The target was a transcriptional regulator from Acinetobacter baumannii.

Target sequence: MSKLSVDISASARNRVSRILHGLDISNQKEIAEQLKFDPSTITRLKTDKKNNGLNEIEMFCELLSLLGLKVVPKDYQSIDKERVA

Starting binder sequence: SPEDNYEYYPNPEAVARLSMAQRRFLADMASLFRGIASTGAVTDPFRLELLIDAKAVEVILELARKADQ

A model of the two together, with the target as the first chain:
Amino acid sequence: MSKLSVDISASARNRVSRILHGLDISNQKEIAEQLKFDPSTITRLKTDKKNNGLNEIEMFCELLSLLGLKVVPKDYQSIDKERVA
Amino acid sequence: SPEDNYEYYPNPEAVARLSMAQRRFLADMASLFRGIASTGAVTDPFRLELLIDAKAVEVILELARKADQ
Repeated sequence: MSKLSVDISASARNRVSRILHGLDISNQKEIAEQLKFDPSTITRLKTDKKNNGLNEIEMFCELLSLLGLKVVPKDYQSIDKERVA
Repeated sequence: SPEDNYEYYPNPEAVARLSMAQRRFLADMASLFRGIASTGAVTDPFRLELLIDAKAVEVILELARKADQ
């Protein structure tokens, strides 16, 4: 197994923490059942590391951070505050 | 605070640098979390940090459609 590990940015780590907290307080078994996932699917997002040493949630959050997108509440309404750039 | 509001629209320069594989992965993950958000199993009030905003999901799915052209 490769020992090479890639750290993600602090911004991306913050997004990871938000997702993990949300999953931790949710009924993950119920989520998997309703979506017809294998029972381990949600757990694997958090635990299965790819060749670069990151799990899928970490990889997703690094890309979100690079794009300037954030993880927000389901009912969050974005307000266009700036149009420049 | 109000000035912490972000644009949903991704940075165009960052989008241009995404590989096809990265675009596909983003679309797959956005779809996954949109599905998770649609279940009744996500607990309020702590949904604040799990769910991708619907507008951000639309932007990510649009990236996937453009990659398929």

All structures and outcomes here were predicted by computation, and no affinity was measured.

The first variant put proline in place of Ala30 and tyrosine in place of Glu49. Versus the starting binder, which served as the initial template, it was predicted to be by far the weaker binder. Glu49, in the binder's third helix, had formed a salt bridge with target Arg18, while Ala30, in the second helix, had only grazed target Phe60. The variant could not be placed reliably on the target. A proline-distorted helix, the loss of the charge pair, or both may have been responsible. The template was kept.

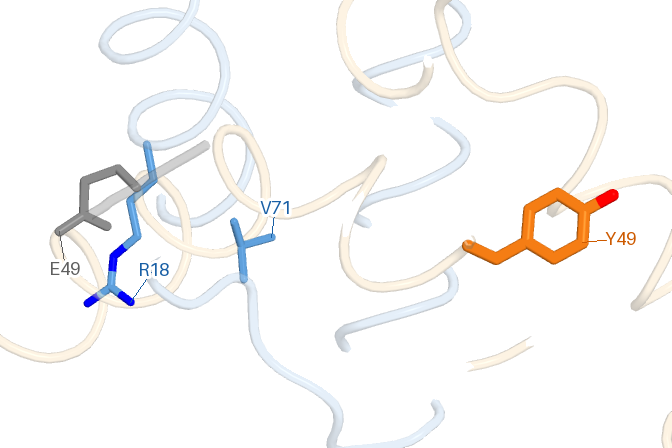
Tyrosine in place of Glu49, overlaid on the earlier pose near target Arg18 and Val71, with the old side chain gray, the new one orange and target residues blue. Here and below, any dashes link polar atoms that lie close in one sampled model; the text follows the consensus of the predictions, so the two can differ.

Next came proline in place of Tyr9 and valine in place of Phe46. Predicted affinity stood far above that of the template, and this variant replaced it. Position 9, in the binder's N-terminal loop, touched the target only lightly before and after. In the third helix, Phe46 had brushed target His21, whereas valine rested against target Gly22. The binder settled into a different position, with its Val57 reaching target Phe60 and its Ile60 reaching target Leu67, while some second-helix contacts disappeared. The reseating may have brought the gain, but neither mutation could be credited alone.

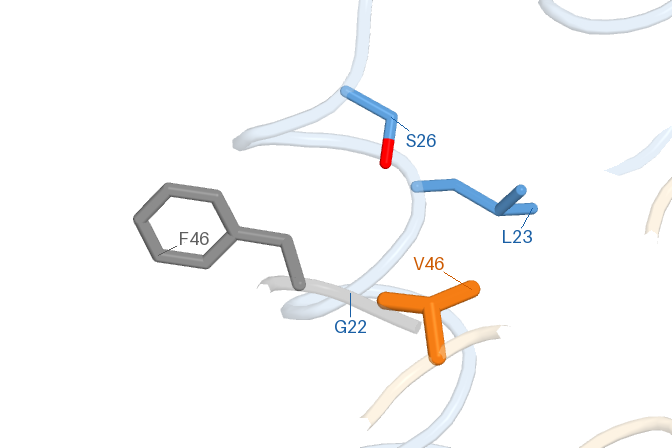
Valine in place of Phe46, with target Gly22, Leu23 and Ser26.

With valine in place of Pro10, the computed verdict was improved binding. Both side chains lay against target Leu69, but earlier in the loop binder Asp4 and Asn5 gained backbone hydrogen bonds to target Lys74, and binder Glu7 gained one to target Val72. Removing proline's ring constraint plausibly let the loop align with the target backbone like a strand. This became the template.

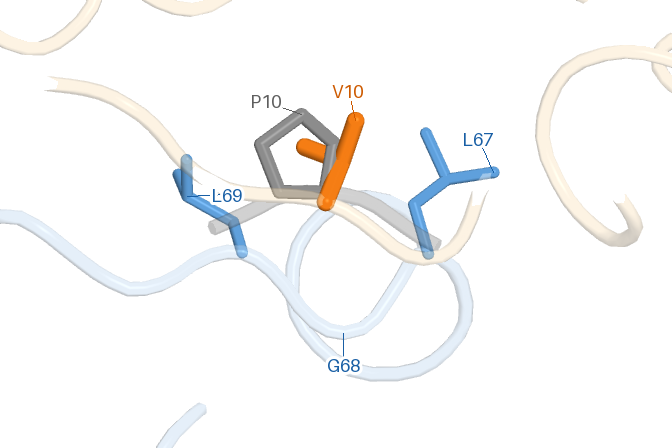
Valine in place of Pro10, with target Leu67, Gly68 and Leu69.

The following variant had aspartate in place of Asn5 and lysine in place of Ala14. Per the model, these mutations probably left recognition of the target intact. Position 5 kept its backbone bond to target Lys74. In the binder's first helix, Lys14 preserved alanine's contact with target Leu67 and added a hydrogen bond to the backbone of target Leu66, without evident benefit. Neither mutation was retained.

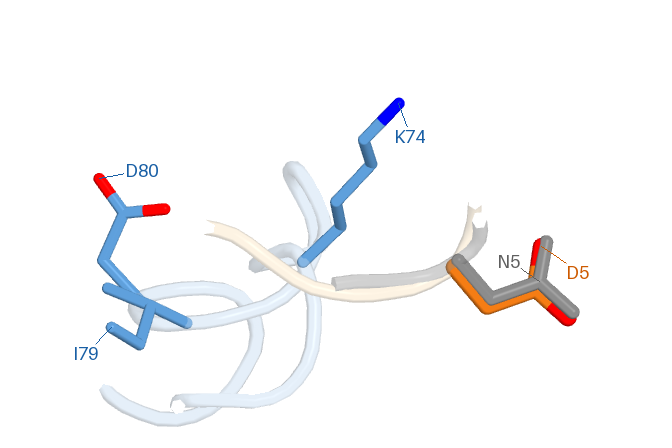
Aspartate in place of Asn5, with target Lys74, Ile79 and Asp80.

Phenylalanine was then tried in place of Thr43. Relative to the template, it made a much poorer predicted binder. Thr43, in the loop between the binder's second and third helices, had only skimmed target Ile25, and the variant yielded no trustworthy bound structure. So light a contact did not explain the loss, though the ring may have been too bulky for the site or upset the loop. It was discarded.

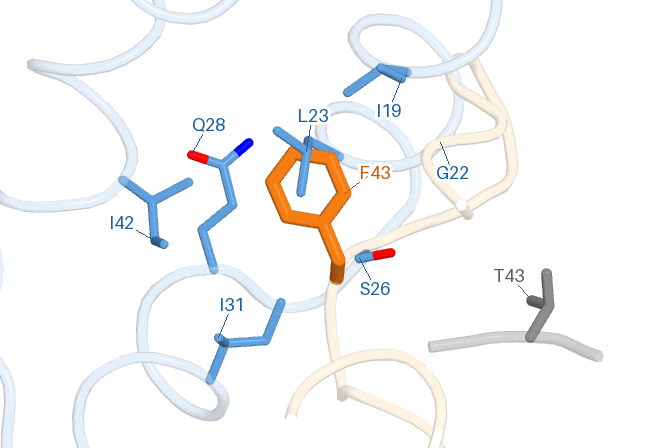
Phenylalanine in place of Thr43, overlaid on the earlier pose among target Ile19, Gly22, Leu23, Ser26 and Ile31.

Aspartate in place of Asn5 was next tested alone. Versus the template, the variant was predicted to be about as good a binder. The backbone bond to target Lys74 persisted, and a hydrogen bond to target Tyr76 appeared. The useful interaction seemed to belong to the main chain, which either residue could supply. Asn5 stayed.

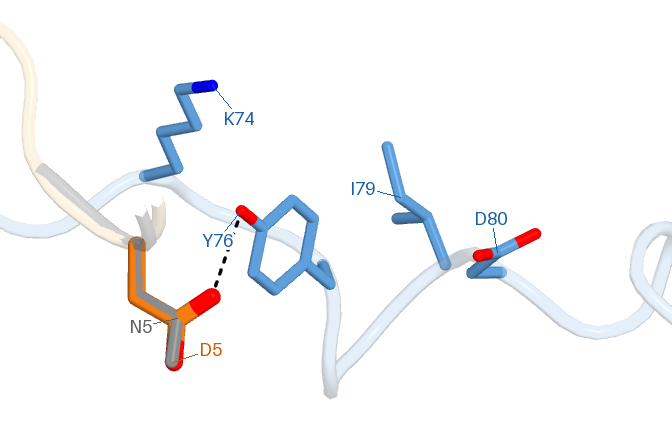
Aspartate in place of Asn5, with target Lys74, Tyr76, Ile79 and Asp80.

Another variant carried glutamine in place of Asn5 and histidine in place of Leu32. Its modelled affinity stood below that of the template. Gln5 maintained the backbone bond to target Lys74. Leu32, in the second helix, had lain against target Phe37 and Leu45, but histidine reached only the latter. A more polar side chain on this hydrophobic patch was the likelier cause, although it was not tested separately. Both mutations were dropped.

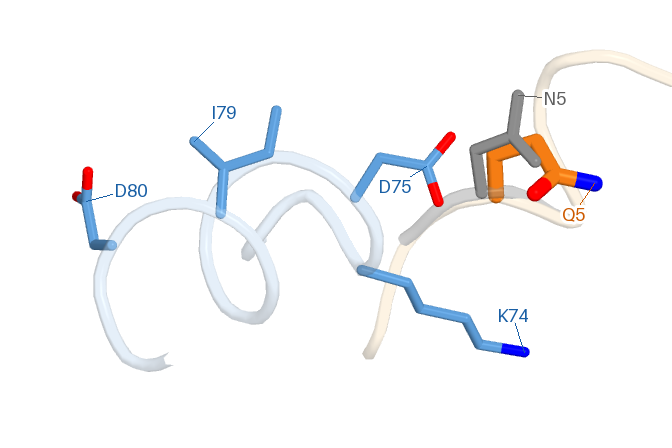
Glutamine in place of Asn5, with target Lys74, Asp75, Ile79 and Asp80.

For valine in place of Asp4, the predicted verdict was reduced binding. The backbone bond from position 4 to target Lys74 gave way to glancing contacts. Binder Asn5 also lost its backbone bond to that lysine, and binder Tyr6 left target Val72 and Pro73. The branched, nonpolar side chain may have favored a loop shape that peeled away from the target. The template retained Asp4.

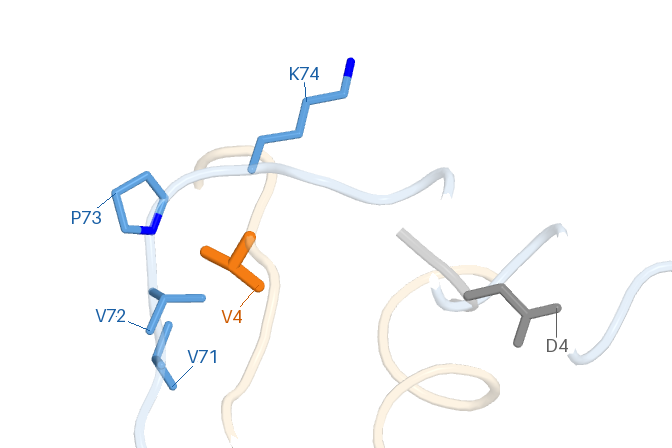
Valine in place of Asp4, with target Val71, Val72, Pro73 and Lys74.

Lysine in place of Ala14 was then examined by itself. Per the model, it probably preserved recognition of the target. Lysine again touched target Leu67 and bonded to the backbone of target Leu66. Such a bond may barely repay the cost of immobilizing a flexible side chain and displacing its water. Ala14 remained.

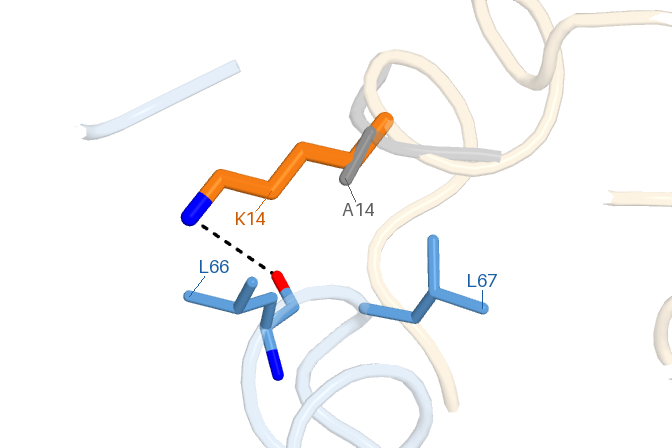
Lysine in place of Ala14, with target Leu66 and Leu67.

The next variant combined aspartate in place of Glu7, isoleucine in place of Phe25, methionine in place of Leu26 and leucine in place of Ala41. Relative to the template, it was a roughly equivalent binder in the prediction. Asp7 kept the backbone bond to target Val72. In the second helix, Ile25 gave up phenylalanine's contacts with target Glu56, Met59 and Phe60, while Met26 traded target Phe60 for Leu67. In the following loop, Leu41 reached target Gln34 but lost the backbone bond to target Asn27. Gains and losses may have cancelled, and none of the mutations was kept.

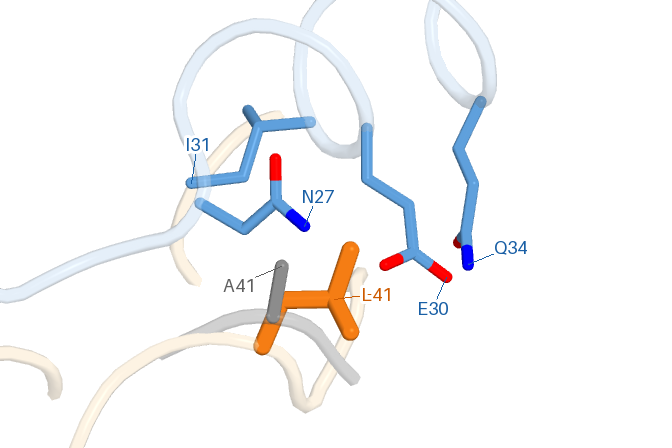
Leucine in place of Ala41, with target Asn27, Glu30, Ile31 and Gln34.

Then came lysine in place of Glu13, lysine in place of Gly35, tyrosine in place of Ala41 and phenylalanine in place of Val46. Versus the template, this variant was predicted to be the stronger binder, and it became the new template. Binder Lys13 made no lasting contact, while binder Lys35 lay against target Leu35, which glycine had hardly reached. Tyr41 kept the backbone bond to target Asn27 and spread over that residue, Glu30, Ile31 and Gln34. The restored Phe46 covered target Ile19, Gly22 and Leu23, where valine had met Gly22 and Ile25. Broader aromatic coverage was a plausible explanation, though no mutation was isolated. Phenylalanine's return also suggested that the earlier gain had not depended on keeping valine there.

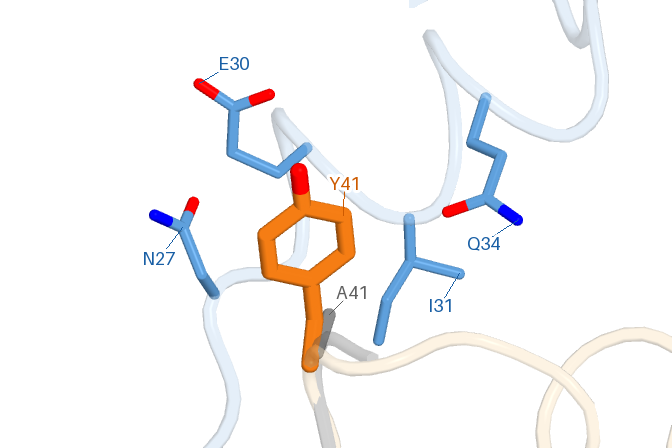
Tyrosine in place of Ala41, with target Asn27, Glu30, Ile31 and Gln34.

With methionine in place of Leu18, computed affinity stood about level with that of the template. Leucine, between the binder's first two helices, had touched target Leu63 and Leu67, and methionine held only the latter. Another hydrophobic side chain of similar size apparently sufficed. Leu18 was kept.

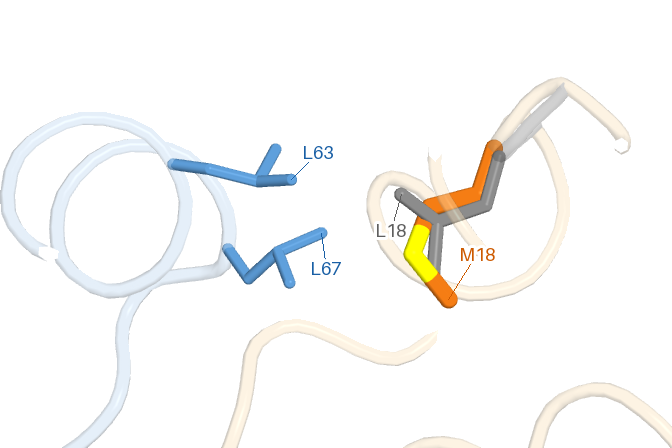
Methionine in place of Leu18, with target Leu63 and Leu67.

For glutamate in place of Asn5, the model's verdict was essentially unchanged binding. The backbone bond to target Lys74 survived, as it had with aspartate and glutamine, and no salt bridge to that lysine appeared. The template stayed as it was.

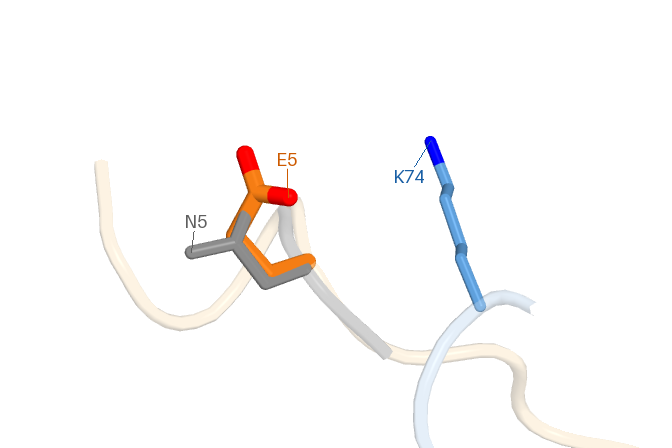
Glutamate in place of Asn5, with target Lys74.

Arginine was next introduced in place of both Asp4 and Glu7. Per the model, the pair probably left recognition of the target undisturbed. Despite the charge reversals, Arg4 kept the backbone bond to target Lys74 and Arg7 the one to target Val72. This suggested that valine's earlier cost at position 4 had come from something other than losing a negative charge. Neither arginine was carried forward.

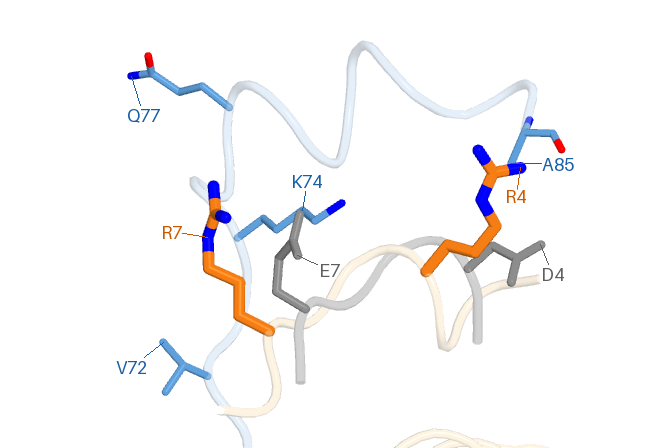
Arginine in place of Asp4 and Glu7, with target Val72, Lys74, Gln77 and Ala85.

A further variant had alanine in place of both Ile36 and Phe46. Relative to the template, it was predicted to be a far poorer binder. Ile36, in the second helix, had sat against target Ile31, which alanine scarcely reached. Ala46 kept target Gly22 but lost Ile19 and Leu23. Both mutations removed hydrophobic bulk, probably leaving this part of the interface underfilled, though their shares could not be separated. They were rejected.

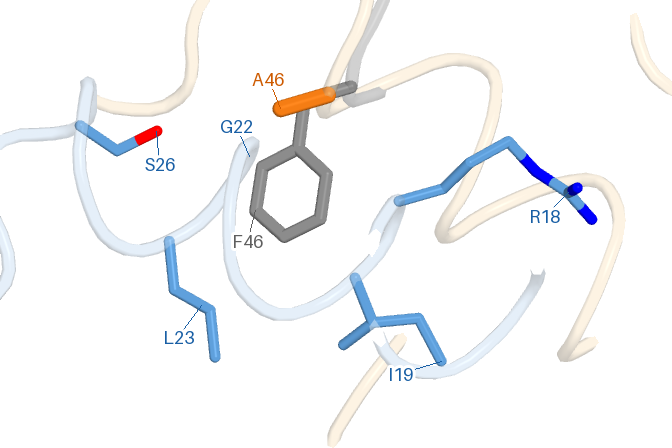
Alanine in place of Phe46, with target Arg18, Ile19, Gly22, Leu23 and Ser26.

Aspartate in place of Asn5 was then paired with tyrosine in place of Val57. Versus the template, the variant was probably the weaker binder, by the model's estimate. Asp5 retained its backbone bond and had been neutral in an earlier template, which pointed to position 57. There, in the third helix, valine had touched target Phe60, whereas tyrosine found no consistent partner. Its ring may have been too large for the space. The template was unchanged.

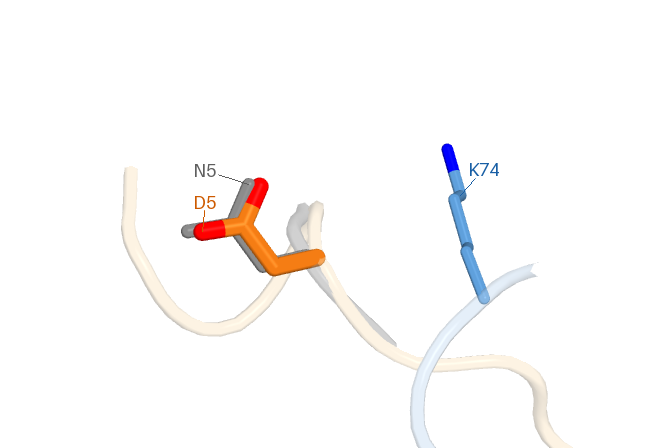
Aspartate in place of Asn5, with target Lys74.

The next mutations were lysine in place of Leu32, leucine in place of Gly40, glutamate in place of Val42 and glutamine in place of Ala56. Predicted affinity stood far below that of the template. Lys32 exchanged contacts with target Phe37 and Leu45 for a salt bridge to target Glu56. Binder loop positions 40 and 42 had little contact before or after. Binder Gln56 left target Leu69, touching Leu64 and hydrogen-bonding to Arg15 instead, and binder Pro9 switched its backbone bond from target Lys70 to Leu69. The new polar bonds seemingly could not offset lost hydrophobic contacts and a displaced loop, but no single cause was established. The variant was set aside.

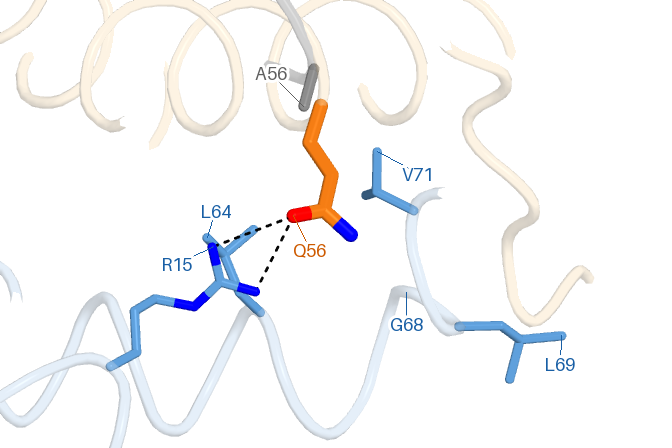
Glutamine in place of Ala56, with target Arg15, Leu64, Gly68, Leu69 and Val71.

For arginine in place of Glu7 together with glutamate in place of Asp53, the computed verdict was little change in binding. Arg7 again held the backbone bond to target Val72. In the third helix, Asp53 had paired with target Arg15 and touched target Phe60. The longer glutamate did both and also formed a salt bridge with target Arg18, with no evident reward. Neither mutation was adopted.

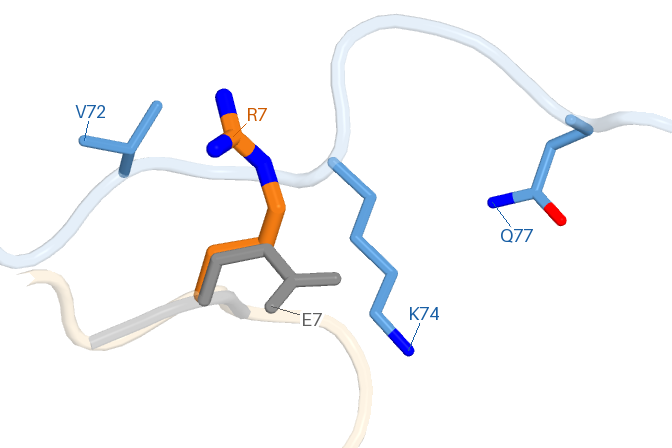
Arginine in place of Glu7, with target Val72, Lys74 and Gln77.

Asparagine was put in place of Val10 and methionine in place of Asp53. Per the model, recognition of the target probably remained intact. Asn10 only brushed target Leu69, which fitted the idea that removing proline had mattered more than adding valine. Met53 gave up the salt bridge but lay against target Arg15, Ile19 and Phe60, while binder Phe33 lost contact with that isoleucine. Nonpolar contact may have substituted for the charge pair. The template was retained.

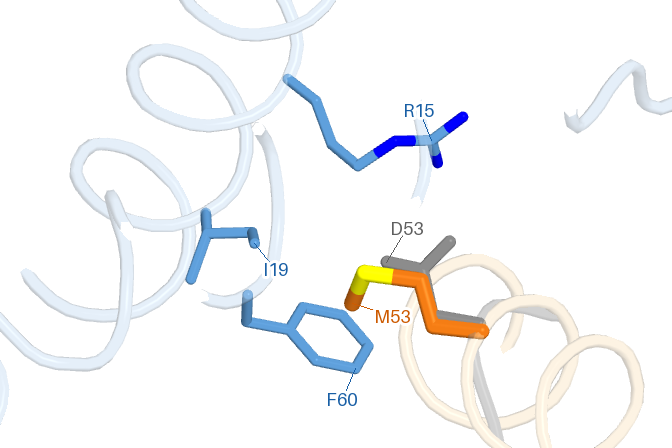
Methionine in place of Asp53, with target Arg15, Ile19 and Phe60.

The best design overall was the template established by the variant that introduced Tyr41. It differed from the start by Pro9, Val10, Lys13, Lys35 and Tyr41, and was predicted to bind far better, with a confidently modelled interface.

Final binder sequence: SPEDNYEYPVNPKAVARLSMAQRRFLADMASLFRKIASTGYVTDPFRLELLIDAKAVEVILELARKADQ

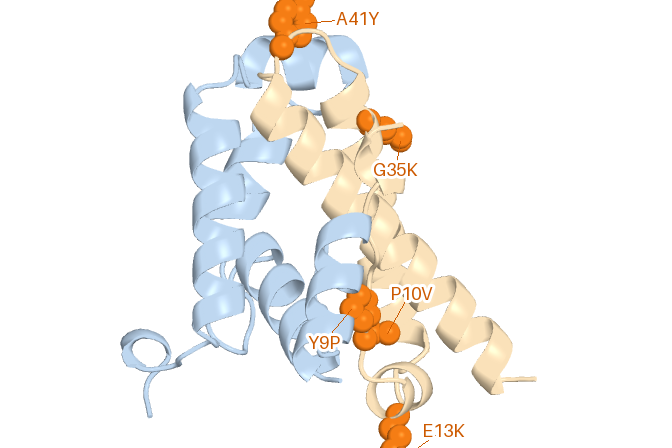
The final complex, with the target pale blue, the binder pale orange and side chains that differ from the start as orange spheres.

The predictions favored a binder whose N-terminal loop lay along the target backbone, with positions 4 and 5 bonding to target Lys74, position 7 to Val72, position 9 to Lys70 and position 11 to Leu67. Binder positions 4, 5 and 7 accepted varied polar or charged side chains, while valine at 4 and proline at 10 were disfavored.

The predictions also favored well-fitted hydrophobic side chains from the binder's helices: Leu32 against target Phe37 and Leu45, Ile36 against target Ile31, Phe46 over target Ile19, Gly22 and Leu23, and compact Ala56 and Val57 against target Leu69 and Phe60, respectively. Binder Phe25, Leu26, Met29 and Phe33 surrounded target Phe60, and Tyr41 covered target Asn27, Glu30, Ile31 and Gln34. Binder Glu49 and Asp53 paired with target Arg18 and Arg15, although position 53 also accommodated methionine.

The clearest thing to avoid was phenylalanine at binder position 43. Tyrosine at 57, polar residues at 32, glutamine at 56, alanines at 36 and 46, and proline at 30 with tyrosine at 49 were also disfavored, though only in combinations. Extra hydrogen bonds or salt bridges alone brought no evident gain in predicted binding.